# Antibody Fv variants against a BrnT family toxin

Target, a bacterial BrnT family toxin: MEFEWNPDKAILNLEKHGVSFQEAATVFNDPLSVTFPDPDHSIGESRYVIIGLSSFGQILVIAHTDREGKIRIISARKATRKERKFYEEGS

Starting Fv: VH: EVQLVESGGGLVKPGGSLRLSCAASGFTISSHSMHWVRQTPEKRLEWVATINVIDGRTYFPDSVKGRFTISRDNAKNSLYLQMNSLRAEDTAVYYCARNSRDRDSGRTIVIDVWGQGTTVTVSS VL: DIVMTQTPLSLSVTPGQPASISCKSSQRVELSAGYNMLNWYLQKPGQSPQLLIYYVSNRDSGVPDRFSGSGSGTDFTLKISRVEAEDVGVYYCMQQSEIPYTFGGGTKVEIK

This is the structural model for those sequences.
Amino acid sequence: MEFEWNPDKAILNLEKHGVSFQEAATVFNDPLSVTFPDPDHSIGESRYVIIGLSSFGQILVIAHTDREGKIRIISARKATRKERKFYEEGS
Amino acid sequence: EVQLVESGGGLVKPGGSLRLSCAASGFTISSHSMHWVRQTPEKRLEWVATINVIDGRTYFPDSVKGRFTISRDNAKNSLYLQMNSLRAEDTAVYYCARNSRDRDSGRTIVIDVWGQGTTVTVSS
Amino acid sequence: DIVMTQTPLSLSVTPGQPASISCKSSQRVELSAGYNMLNWYLQKPGQSPQLLIYYVSNRDSGVPDRFSGSGSGTDFTLKISRVEAEDVGVYYCMQQSEIPYTFGGGTKVEIK
Repeated sequence: MEFEWNPDKAILNLEKHGVSFQEAATVFNDPLSVTFPDPDHSIGESRYVIIGLSSFGQILVIAHTDREGKIRIISARKATRKERKFYEEGS
Repeated sequence: EVQLVESGGGLVKPGGSLRLSCAASGFTISSHSMHWVRQTPEKRLEWVATINVIDGRTYFPDSVKGRFTISRDNAKNSLYLQMNSLRAEDTAVYYCARNSRDRDSGRTIVIDVWGQGTTVTVSS
Repeated sequence: DIVMTQTPLSLSVTPGQPASISCKSSQRVELSAGYNMLNWYLQKPGQSPQLLIYYVSNRDSGVPDRFSGSGSGTDFTLKISRVEAEDVGVYYCMQQSEIPYTFGGGTKVEIK
């Protein structure tokens, strides 16, 4: 599984949300992660949101796309309380 | 082919107990959150139990909490609903149901497969 | 509890004509901005429910594109662009955003 991202967006995301894209990438190894398709943004490029557990023990919400066989990370943040309960109750 | 087959329904007097079984095939039951959903004689659908994957925690609505328990036997690939202190309002067709695992690009949390149902009638 | 209200209770539709079913929730079923945990099921005569649409607008595998879902927040719609004989049955909406998971009361669709 290969990842890519815009380095400037990664810096801004770390400042805004306290989450590195390196940590975000580890969520894709969570077998219990949940993916939401985004059909409103799917013309030409599929967009998705994943919620799951990072290797550092945080439940994260990550926006991403599939780009030339790689996962492109767009943004990452900690899950809200509602999102954590949804993940825990449904997983 | 993914299938869920319920059994164990029948006629029971109020206050009685009944154990429903659900045999799963075509997938591994331990990899999915599993549910019981009932359909009343008025055709309303009511969720009655969930068991999750993460730690096997169970969830129930207030209407059945304390009377029903949900469990699974991974070796038999089967789900169970133990119903105690049954009431007339528990009369329904009981469906075993599965949360999805994979859609297009990843795992979803949505009930995607239902069994055929088993009928429970609670009557004097 | 989140109450799901469907209208109409029944529809009698001429074959080939459109149908529209409303589902309104007493509270938002939104998990996060733009992602609503609202699903649609069809129960054909003599069968168990089957998934049609998940997360408002995503068709399940094998569901014809004449079925579409839309809405957000508390107001959701299922549309069938051209009703066919195989579409008869009872349609249910369901929220899966929070326990207790709740269903709408159902909308019976039949051919006249």

The site comprised two segments of the toxin. Leu32, Val34 and Phe36 lay in a loop and strand, with Val49 nearby, while Lys82 to Ser91 formed the C-terminal helix and its tip. Antibody residues are labelled VH or VL, and unlabelled residues belong to the target. Numbering is sequential along each chain.

All structures were computed models, and all binding effects were predicted from them rather than measured. Each step was applied to, and compared with, the best variant so far, termed the working design.

## The C-terminal helix and the Phe36 patch

Step 1 introduced VL Ser97Leu in CDR-L3, where serine had only grazed Phe86. Predicted binding improved, and the substitution was kept. Leucine lightly contacted both Lys82 and Phe86, probably filling space beside the helix with nonpolar surface.

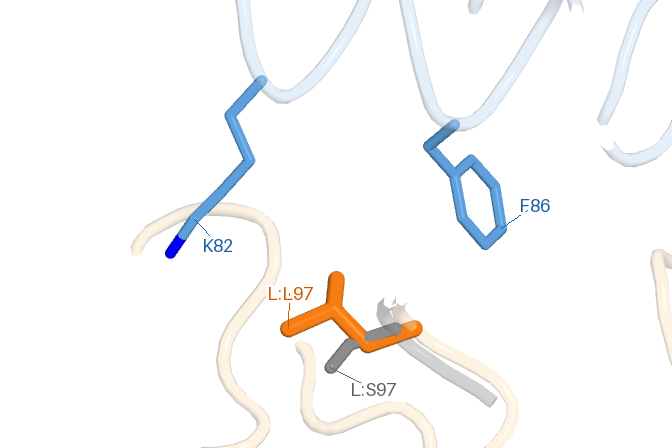
VL Ser97Leu near Lys82 and Phe86, with the old side chain gray, the new one orange and target residues blue. Throughout, dashed lines are the polar contacts of just the one model drawn; the text follows the consensus of the predictions, so the two can differ.

Step 2 combined VH Ile109Tyr + VL Leu31Pro. The CDR-H3 isoleucine had rested against Val34, Phe86 and Gly90, and the CDR-L1 leucine against Phe36, Lys82, Glu83 and Phe86. With both applied, binding was predicted to be greatly reduced. The pose shifted, tyrosine met Phe36 and Pro37, proline only brushed Asp66, and hydrogen bonds to the C-terminal backbone disappeared. Either substitution could have dislodged the Fv.

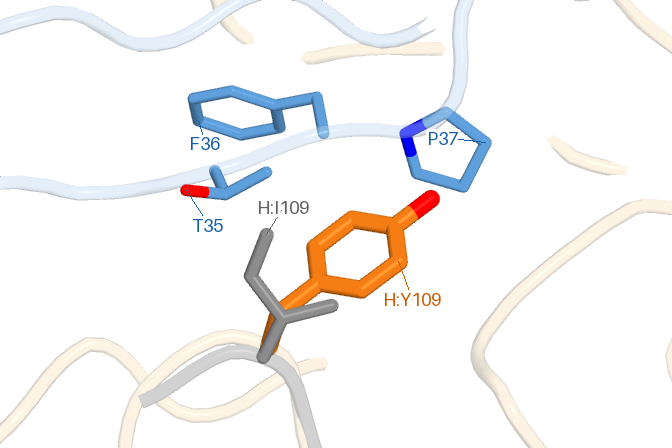
VH Ile109Tyr near Thr35, Phe36 and Pro37, with the old binder overlaid on the new pose.

Step 3 changed the same leucine alone, as VL Leu31Phe. The variant's modelled binding was judged worse. The ring retained Phe36, Glu83 and Phe86 and reached Ile51 but left Lys82, suggesting that a branched aliphatic side chain fitted better here.

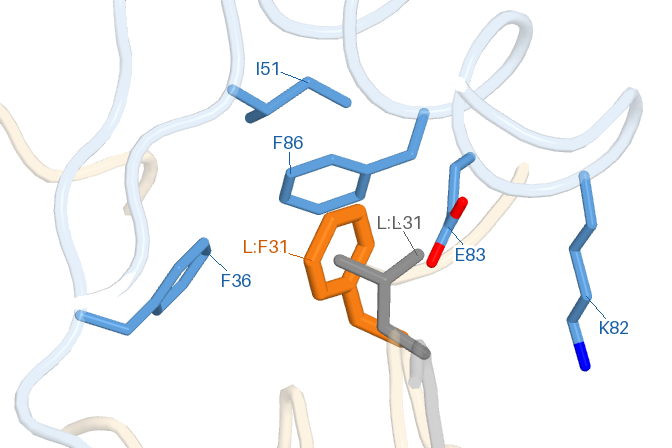
VL Leu31Phe among Phe36, Ile51, Lys82, Glu83 and Phe86.

Step 4 paired VH Ile54Arg + VH Ile109Ala. VH Ile54, in CDR-H2, had contacted Leu32, Tyr87, Glu88 and Ser91, while VH Ile109 lay against Val34, Phe86 and Gly90. Predicted binding was stronger than in the working design, and both were carried forward. Arginine lay along Leu32 and Tyr87 and hydrogen-bonded to the latter, whereas alanine made only light contact. Some backbone hydrogen bonds were lost, but VH Asn52 gained a bond to Glu89, and VH Arg103 engaged Asp30 and Ser33. The loops may have resettled, although neither substitution could be credited alone.

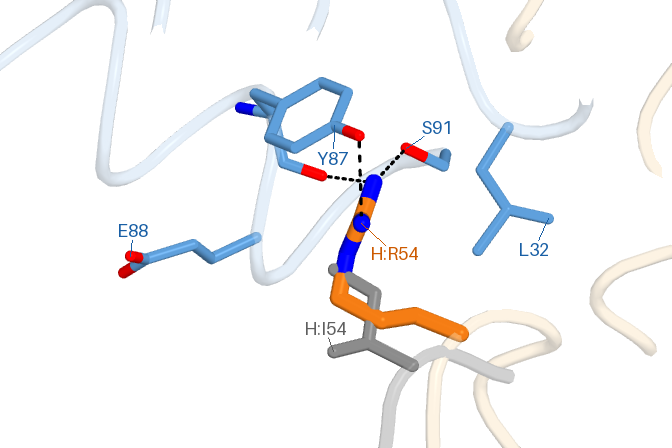
VH Ile54Arg beside Leu32, Tyr87, Glu88 and Ser91.

Step 5 made VL Met37Ile, at a CDR-L1 residue touching Phe36 and Phe86. Predicted binding was essentially unaffected, and methionine stayed. Isoleucine touched both rings, so either hydrophobic side chain appeared adequate.

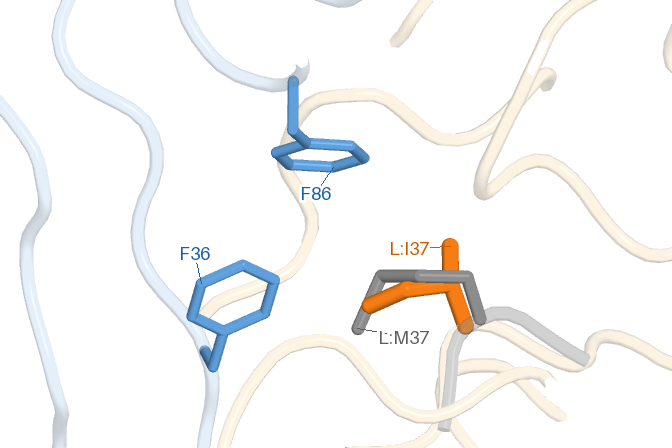
VL Met37Ile beside Phe36 and Phe86.

## The heavy-chain loops around Leu32 and the helix tip

Step 6 tested VH Arg101Lys in CDR-H3, where arginine contacted Leu32 and hydrogen-bonded to the Pro31 backbone. With lysine in place, binding was expected to be maintained, and arginine was retained. Lysine merely skimmed Pro31, implying that the lost contacts contributed little.

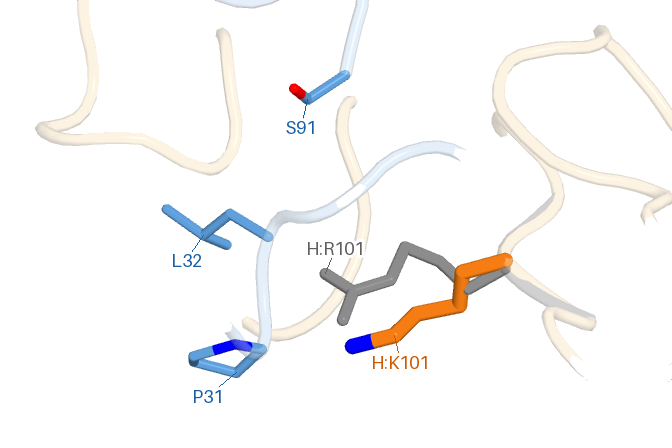
VH Arg101Lys near Pro31, Leu32 and Ser91.

Step 7, VH Arg54Gln, replaced the arginine lying against Leu32 and Tyr87. Computed binding was judged about equivalent, leaving the working design unchanged. Glutamine kept both contacts and hydrogen-bonded to Ser91 and the Tyr87 backbone, perhaps offsetting a lost bond between VH Asn52 and Glu88.

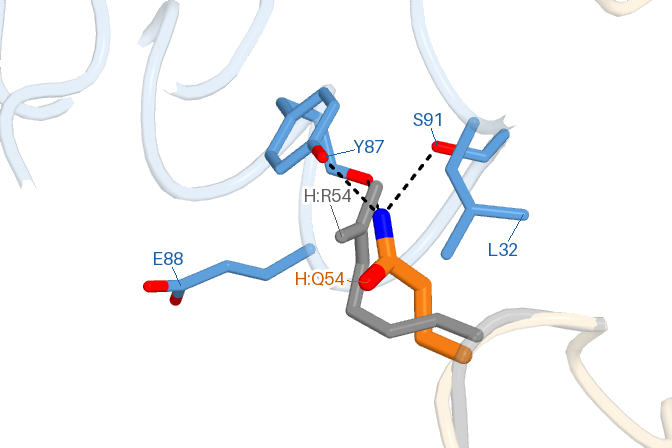
VH Arg54Gln beside Leu32, Tyr87, Glu88 and Ser91.

Step 8 combined VH Ala109Tyr + VL Leu97Ile. Alanine had sat loosely by Val34, Phe86 and Gly90, and leucine against Lys82. The predicted association was far weaker. Isoleucine kept Lys82 and tyrosine pressed against alanine's neighbours, but VH Asn99 and VH Arg103 lost bonds to the Gly90 and Asp30 backbones, and VH Asp104 approached the like-charged Asp66. The bulky ring may have displaced CDR-H3, though its effect was not isolated.

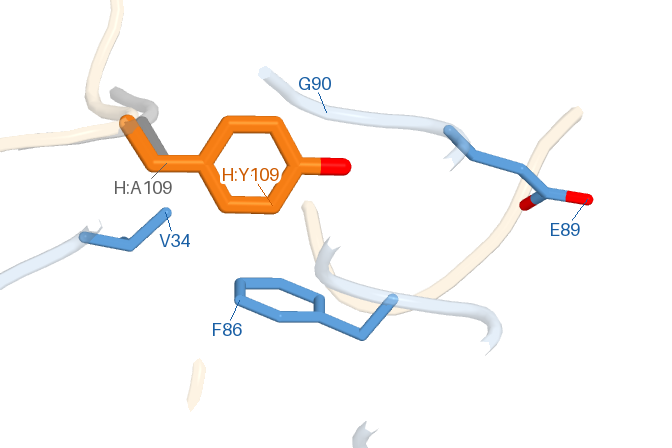
VH Ala109Tyr among Val34, Phe86, Glu89 and Gly90.

## Polar contacts along the strand and helix

Step 9 joined VH Thr108Leu + VL Tyr35Ile. The CDR-H3 threonine had contacted Val34 and hydrogen-bonded to the Thr35 backbone. The CDR-L1 tyrosine had touched Phe36 and Val49 and bonded to Asp38. Predicted binding suffered. Both hydrogen bonds vanished, and leucine sat loosely on the strand, while isoleucine kept Phe36 and Val49. Loss of either hydroxyl was a possible cause on this evidence.

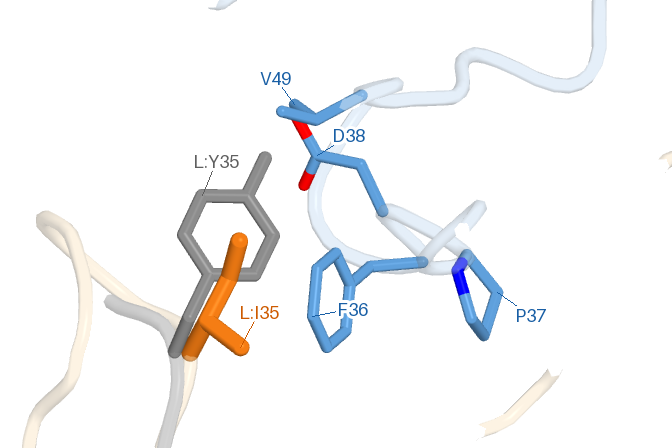
VL Tyr35Ile near Phe36, Pro37, Asp38 and Val49.

Step 10 introduced VH Asn52Asp in CDR-H2, where the amide hydrogen-bonded to the Glu88 and Glu89 backbones. With this substitution, binding was predicted to be reduced. Aspartate lost both bonds, probably because a carboxylate cannot donate to backbone carbonyls and is poorly suited to an acidic helix end.

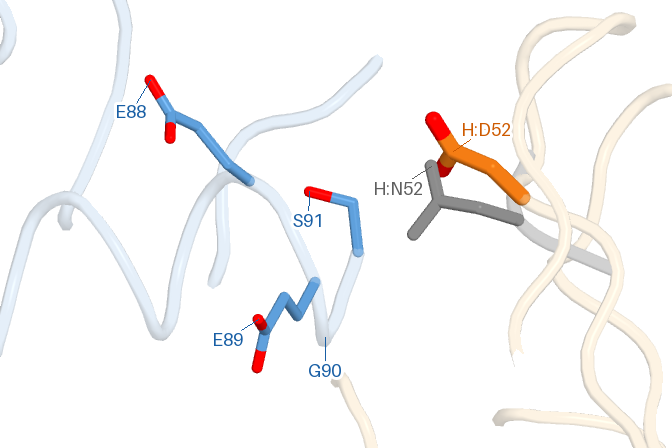
VH Asn52Asp beside Glu88, Glu89, Gly90 and Ser91.

Step 11 returned to the contact with Leu32 and Tyr87 through VH Arg54Lys. Modelled binding was judged comparable, and arginine stayed. Lysine touched both residues and bonded to their backbones. As with glutamine, a long side chain with a hydrogen-donating tip seemed sufficient.

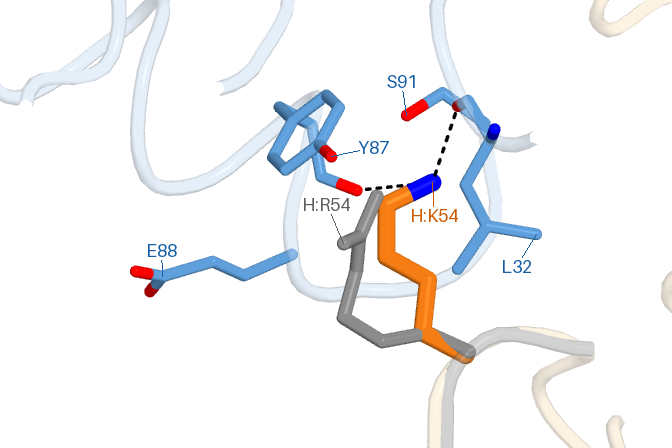
VH Arg54Lys beside Leu32, Tyr87, Glu88 and Ser91.

Step 12 paired VH Thr108Val + VL Ile99Leu, altering the threonine bonded to Thr35 and a CDR-L3 isoleucine touching Glu89. Computed binding was much weaker than in the working design. Leucine still met Glu89, but valine kept only Val34. Because valine resembles threonine in shape, the missing hydroxyl was a plausible cause, although the VL substitution may have contributed.

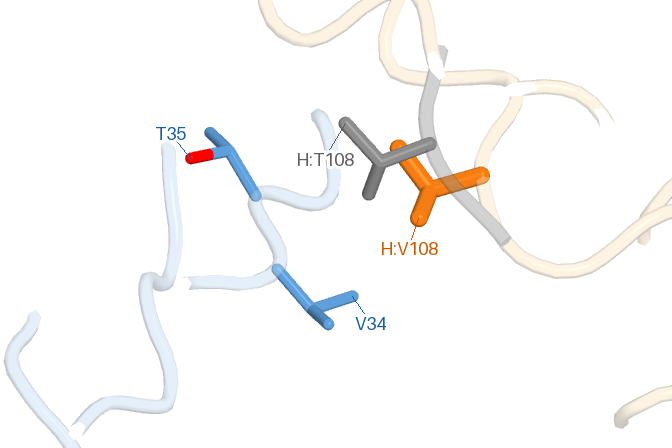
VH Thr108Val beside Val34 and Thr35.

Step 13 combined VH Arg103Tyr + VL Ser32Asp. The CDR-H3 arginine had hydrogen-bonded to Ser33 and the Phe28 and Asp30 backbones, and the CDR-L1 serine to Glu83. Predicted binding declined. Tyrosine bonded to the Pro31 and Ser33 backbones instead, and aspartate bonded to Thr80 but brought its charge near Glu83. Repulsion, loss of arginine's bonds, or both may have outweighed the new contacts.

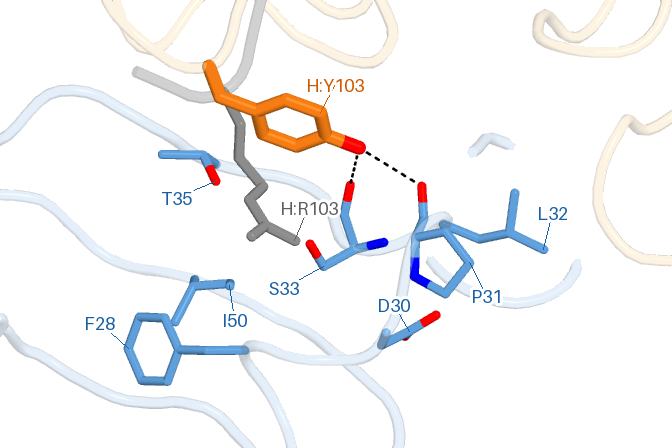
VH Arg103Tyr near Phe28, Asp30, Pro31, Ser33 and Thr35.

Step 14 applied VH Arg54Val + VH Arg101Trp. Both arginines had touched Leu32, bonding to Tyr87 and the Pro31 backbone, respectively. With the pair applied, expected binding was sharply reduced. Valine contacted Pro31 and Leu32 but not Tyr87, tryptophan met Pro31 and the Ser33 backbone, and VH Arg103 lost its Asp30 bond. Valine's short reach or tryptophan's bulk could have been responsible.

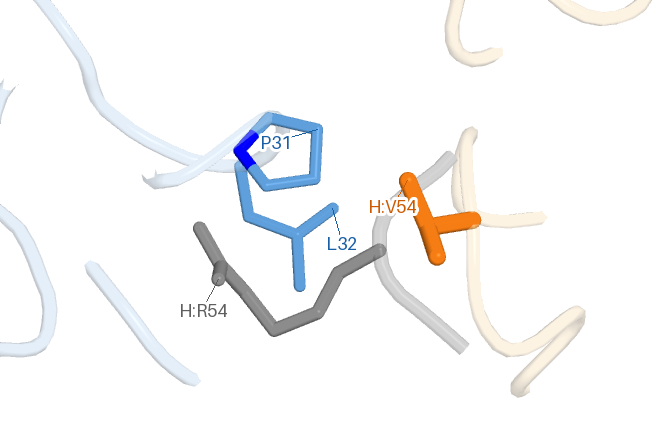
VH Arg54Val near Pro31 and Leu32, with the old binder overlaid on the new pose.

## Light-chain and CDR-H3 contacts across the site

Step 15 tested VL Ile99Asn at the contact with Glu89. Predicted binding was judged about equivalent, and isoleucine was retained. Asparagine scarcely reached Glu89, suggesting that this contact mattered little.

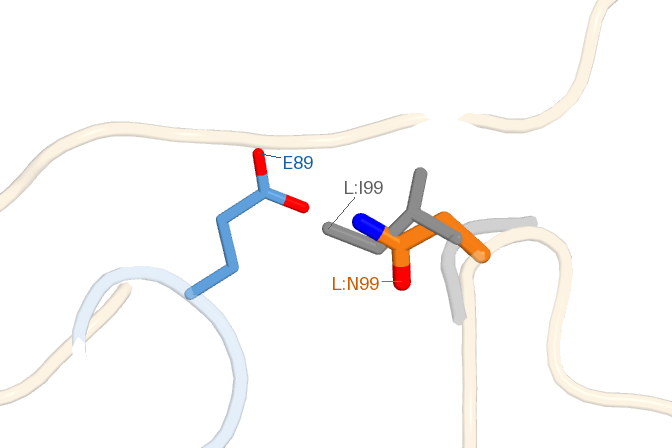
VL Ile99Asn beside Glu89.

Step 16 made VL Tyr35Ile alone, replacing the ring that touched Phe36, Asp38 and Val49. The modelled association was stronger, and this variant became the working design. Isoleucine gave up the Asp38 hydrogen bond but kept Phe36 and Val49, while VL Leu31 gained Ile51, possibly reflecting a closer hydrophobic fit. The comparison pointed to VH Thr108Leu as the liability in step 9.

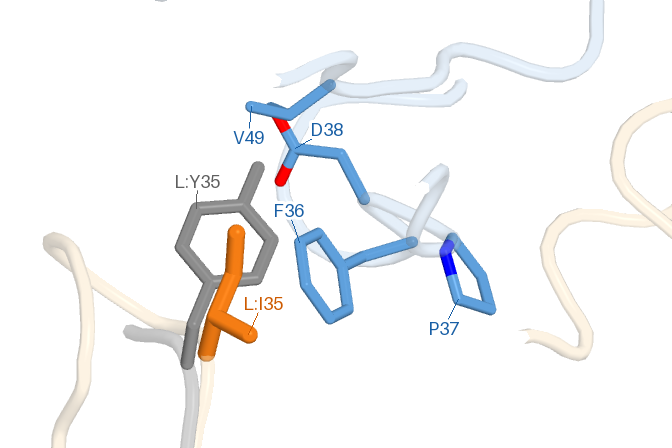
VL Tyr35Ile beside Phe36, Pro37, Asp38 and Val49.

Step 17 repeated VH Arg101Lys in this background, where arginine bonded only to the Pro31 backbone. Predicted binding was again largely unaffected, and arginine stayed. Lysine lost that bond, but VH Arg103 gained one to Pro31, perhaps compensating.

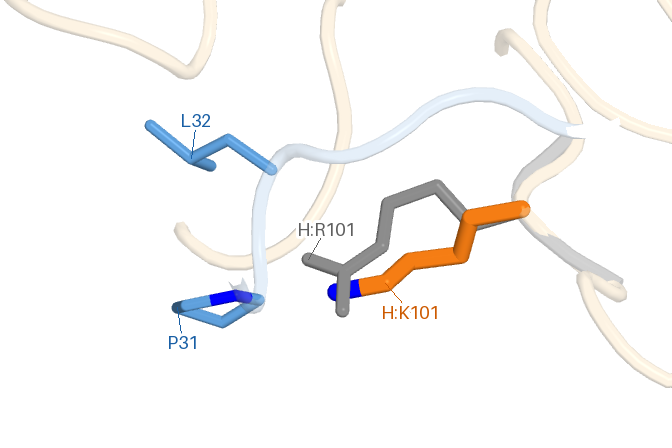
VH Arg101Lys near Pro31 and Leu32.

Step 18 introduced VH Ala109Phe, where alanine now rested against Phe86. With phenylalanine in place, computed binding was reduced. The ring contacted Phe86 and Gly90, but nearby hydrogen bonds rearranged, and VH Asn99 lost those to Gly90 and Ser91. As in both variants with tyrosine here, aromatic bulk appeared to disturb the hold on the C-terminus.

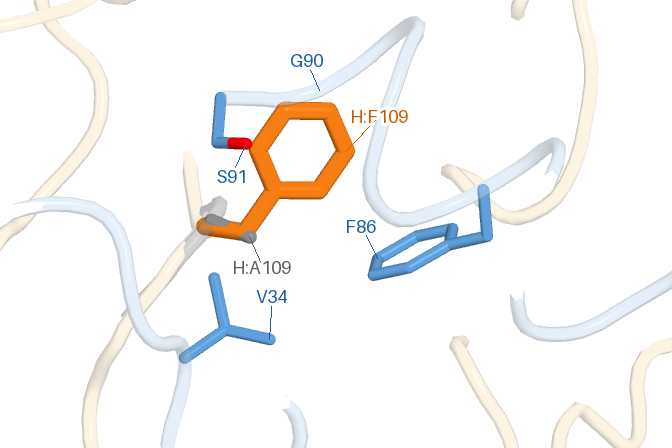
VH Ala109Phe among Val34, Phe86, Gly90 and Ser91.

## The interface as a whole

The best design carried VH Ile54Arg + VH Ile109Ala + VL Tyr35Ile + VL Ser97Leu. Its interface was modelled with confidence, and its predicted binding was far better than that of the starting Fv.

Final Fv: VH: EVQLVESGGGLVKPGGSLRLSCAASGFTISSHSMHWVRQTPEKRLEWVATINVRDGRTYFPDSVKGRFTISRDNAKNSLYLQMNSLRAEDTAVYYCARNSRDRDSGRTAVIDVWGQGTTVTVSS VL: DIVMTQTPLSLSVTPGQPASISCKSSQRVELSAGINMLNWYLQKPGQSPQLLIYYVSNRDSGVPDRFSGSGSGTDFTLKISRVEAEDVGVYYCMQQLEIPYTFGGGTKVEIK

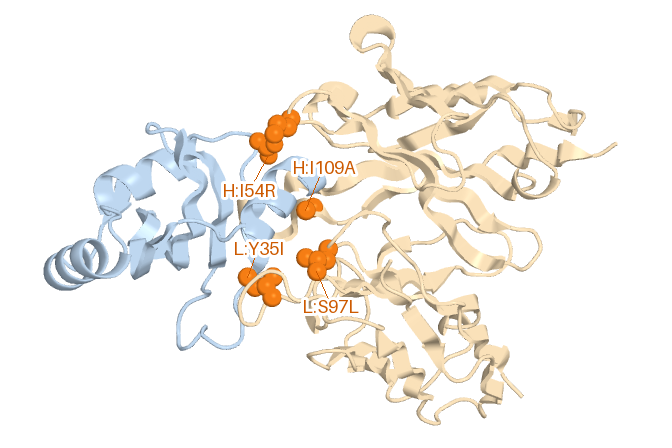
The final complex, with the target pale blue, the binder pale orange and side chains differing from the start as orange spheres.

The predictions favored aliphatic cover for the surface around Phe36, Val49 and Phe86: leucine at VL 31, isoleucine at VL 35, methionine or isoleucine at VL 37, and leucine at VL 97 beside Lys82. They also favored polar partners for exposed target backbone, most clearly VH Asn52 at the helix end and VH Thr108 on the strand, with less direct support for VH Asn99 and VH Arg103. VH 54 accepted arginine, lysine or glutamine against Leu32 and Tyr87, and the best design had a small residue at VH 109. Lysine at VH 101 and asparagine at VL 99 were tolerated.

The predictions disfavored aromatic rings at VH 109, VL 31 and VL 35, a carboxylate at VH 52, and nonpolar replacements for VH Thr108. Proline at VL 31 and an acidic side chain near Glu83 were also suspect, though seen only in paired substitutions.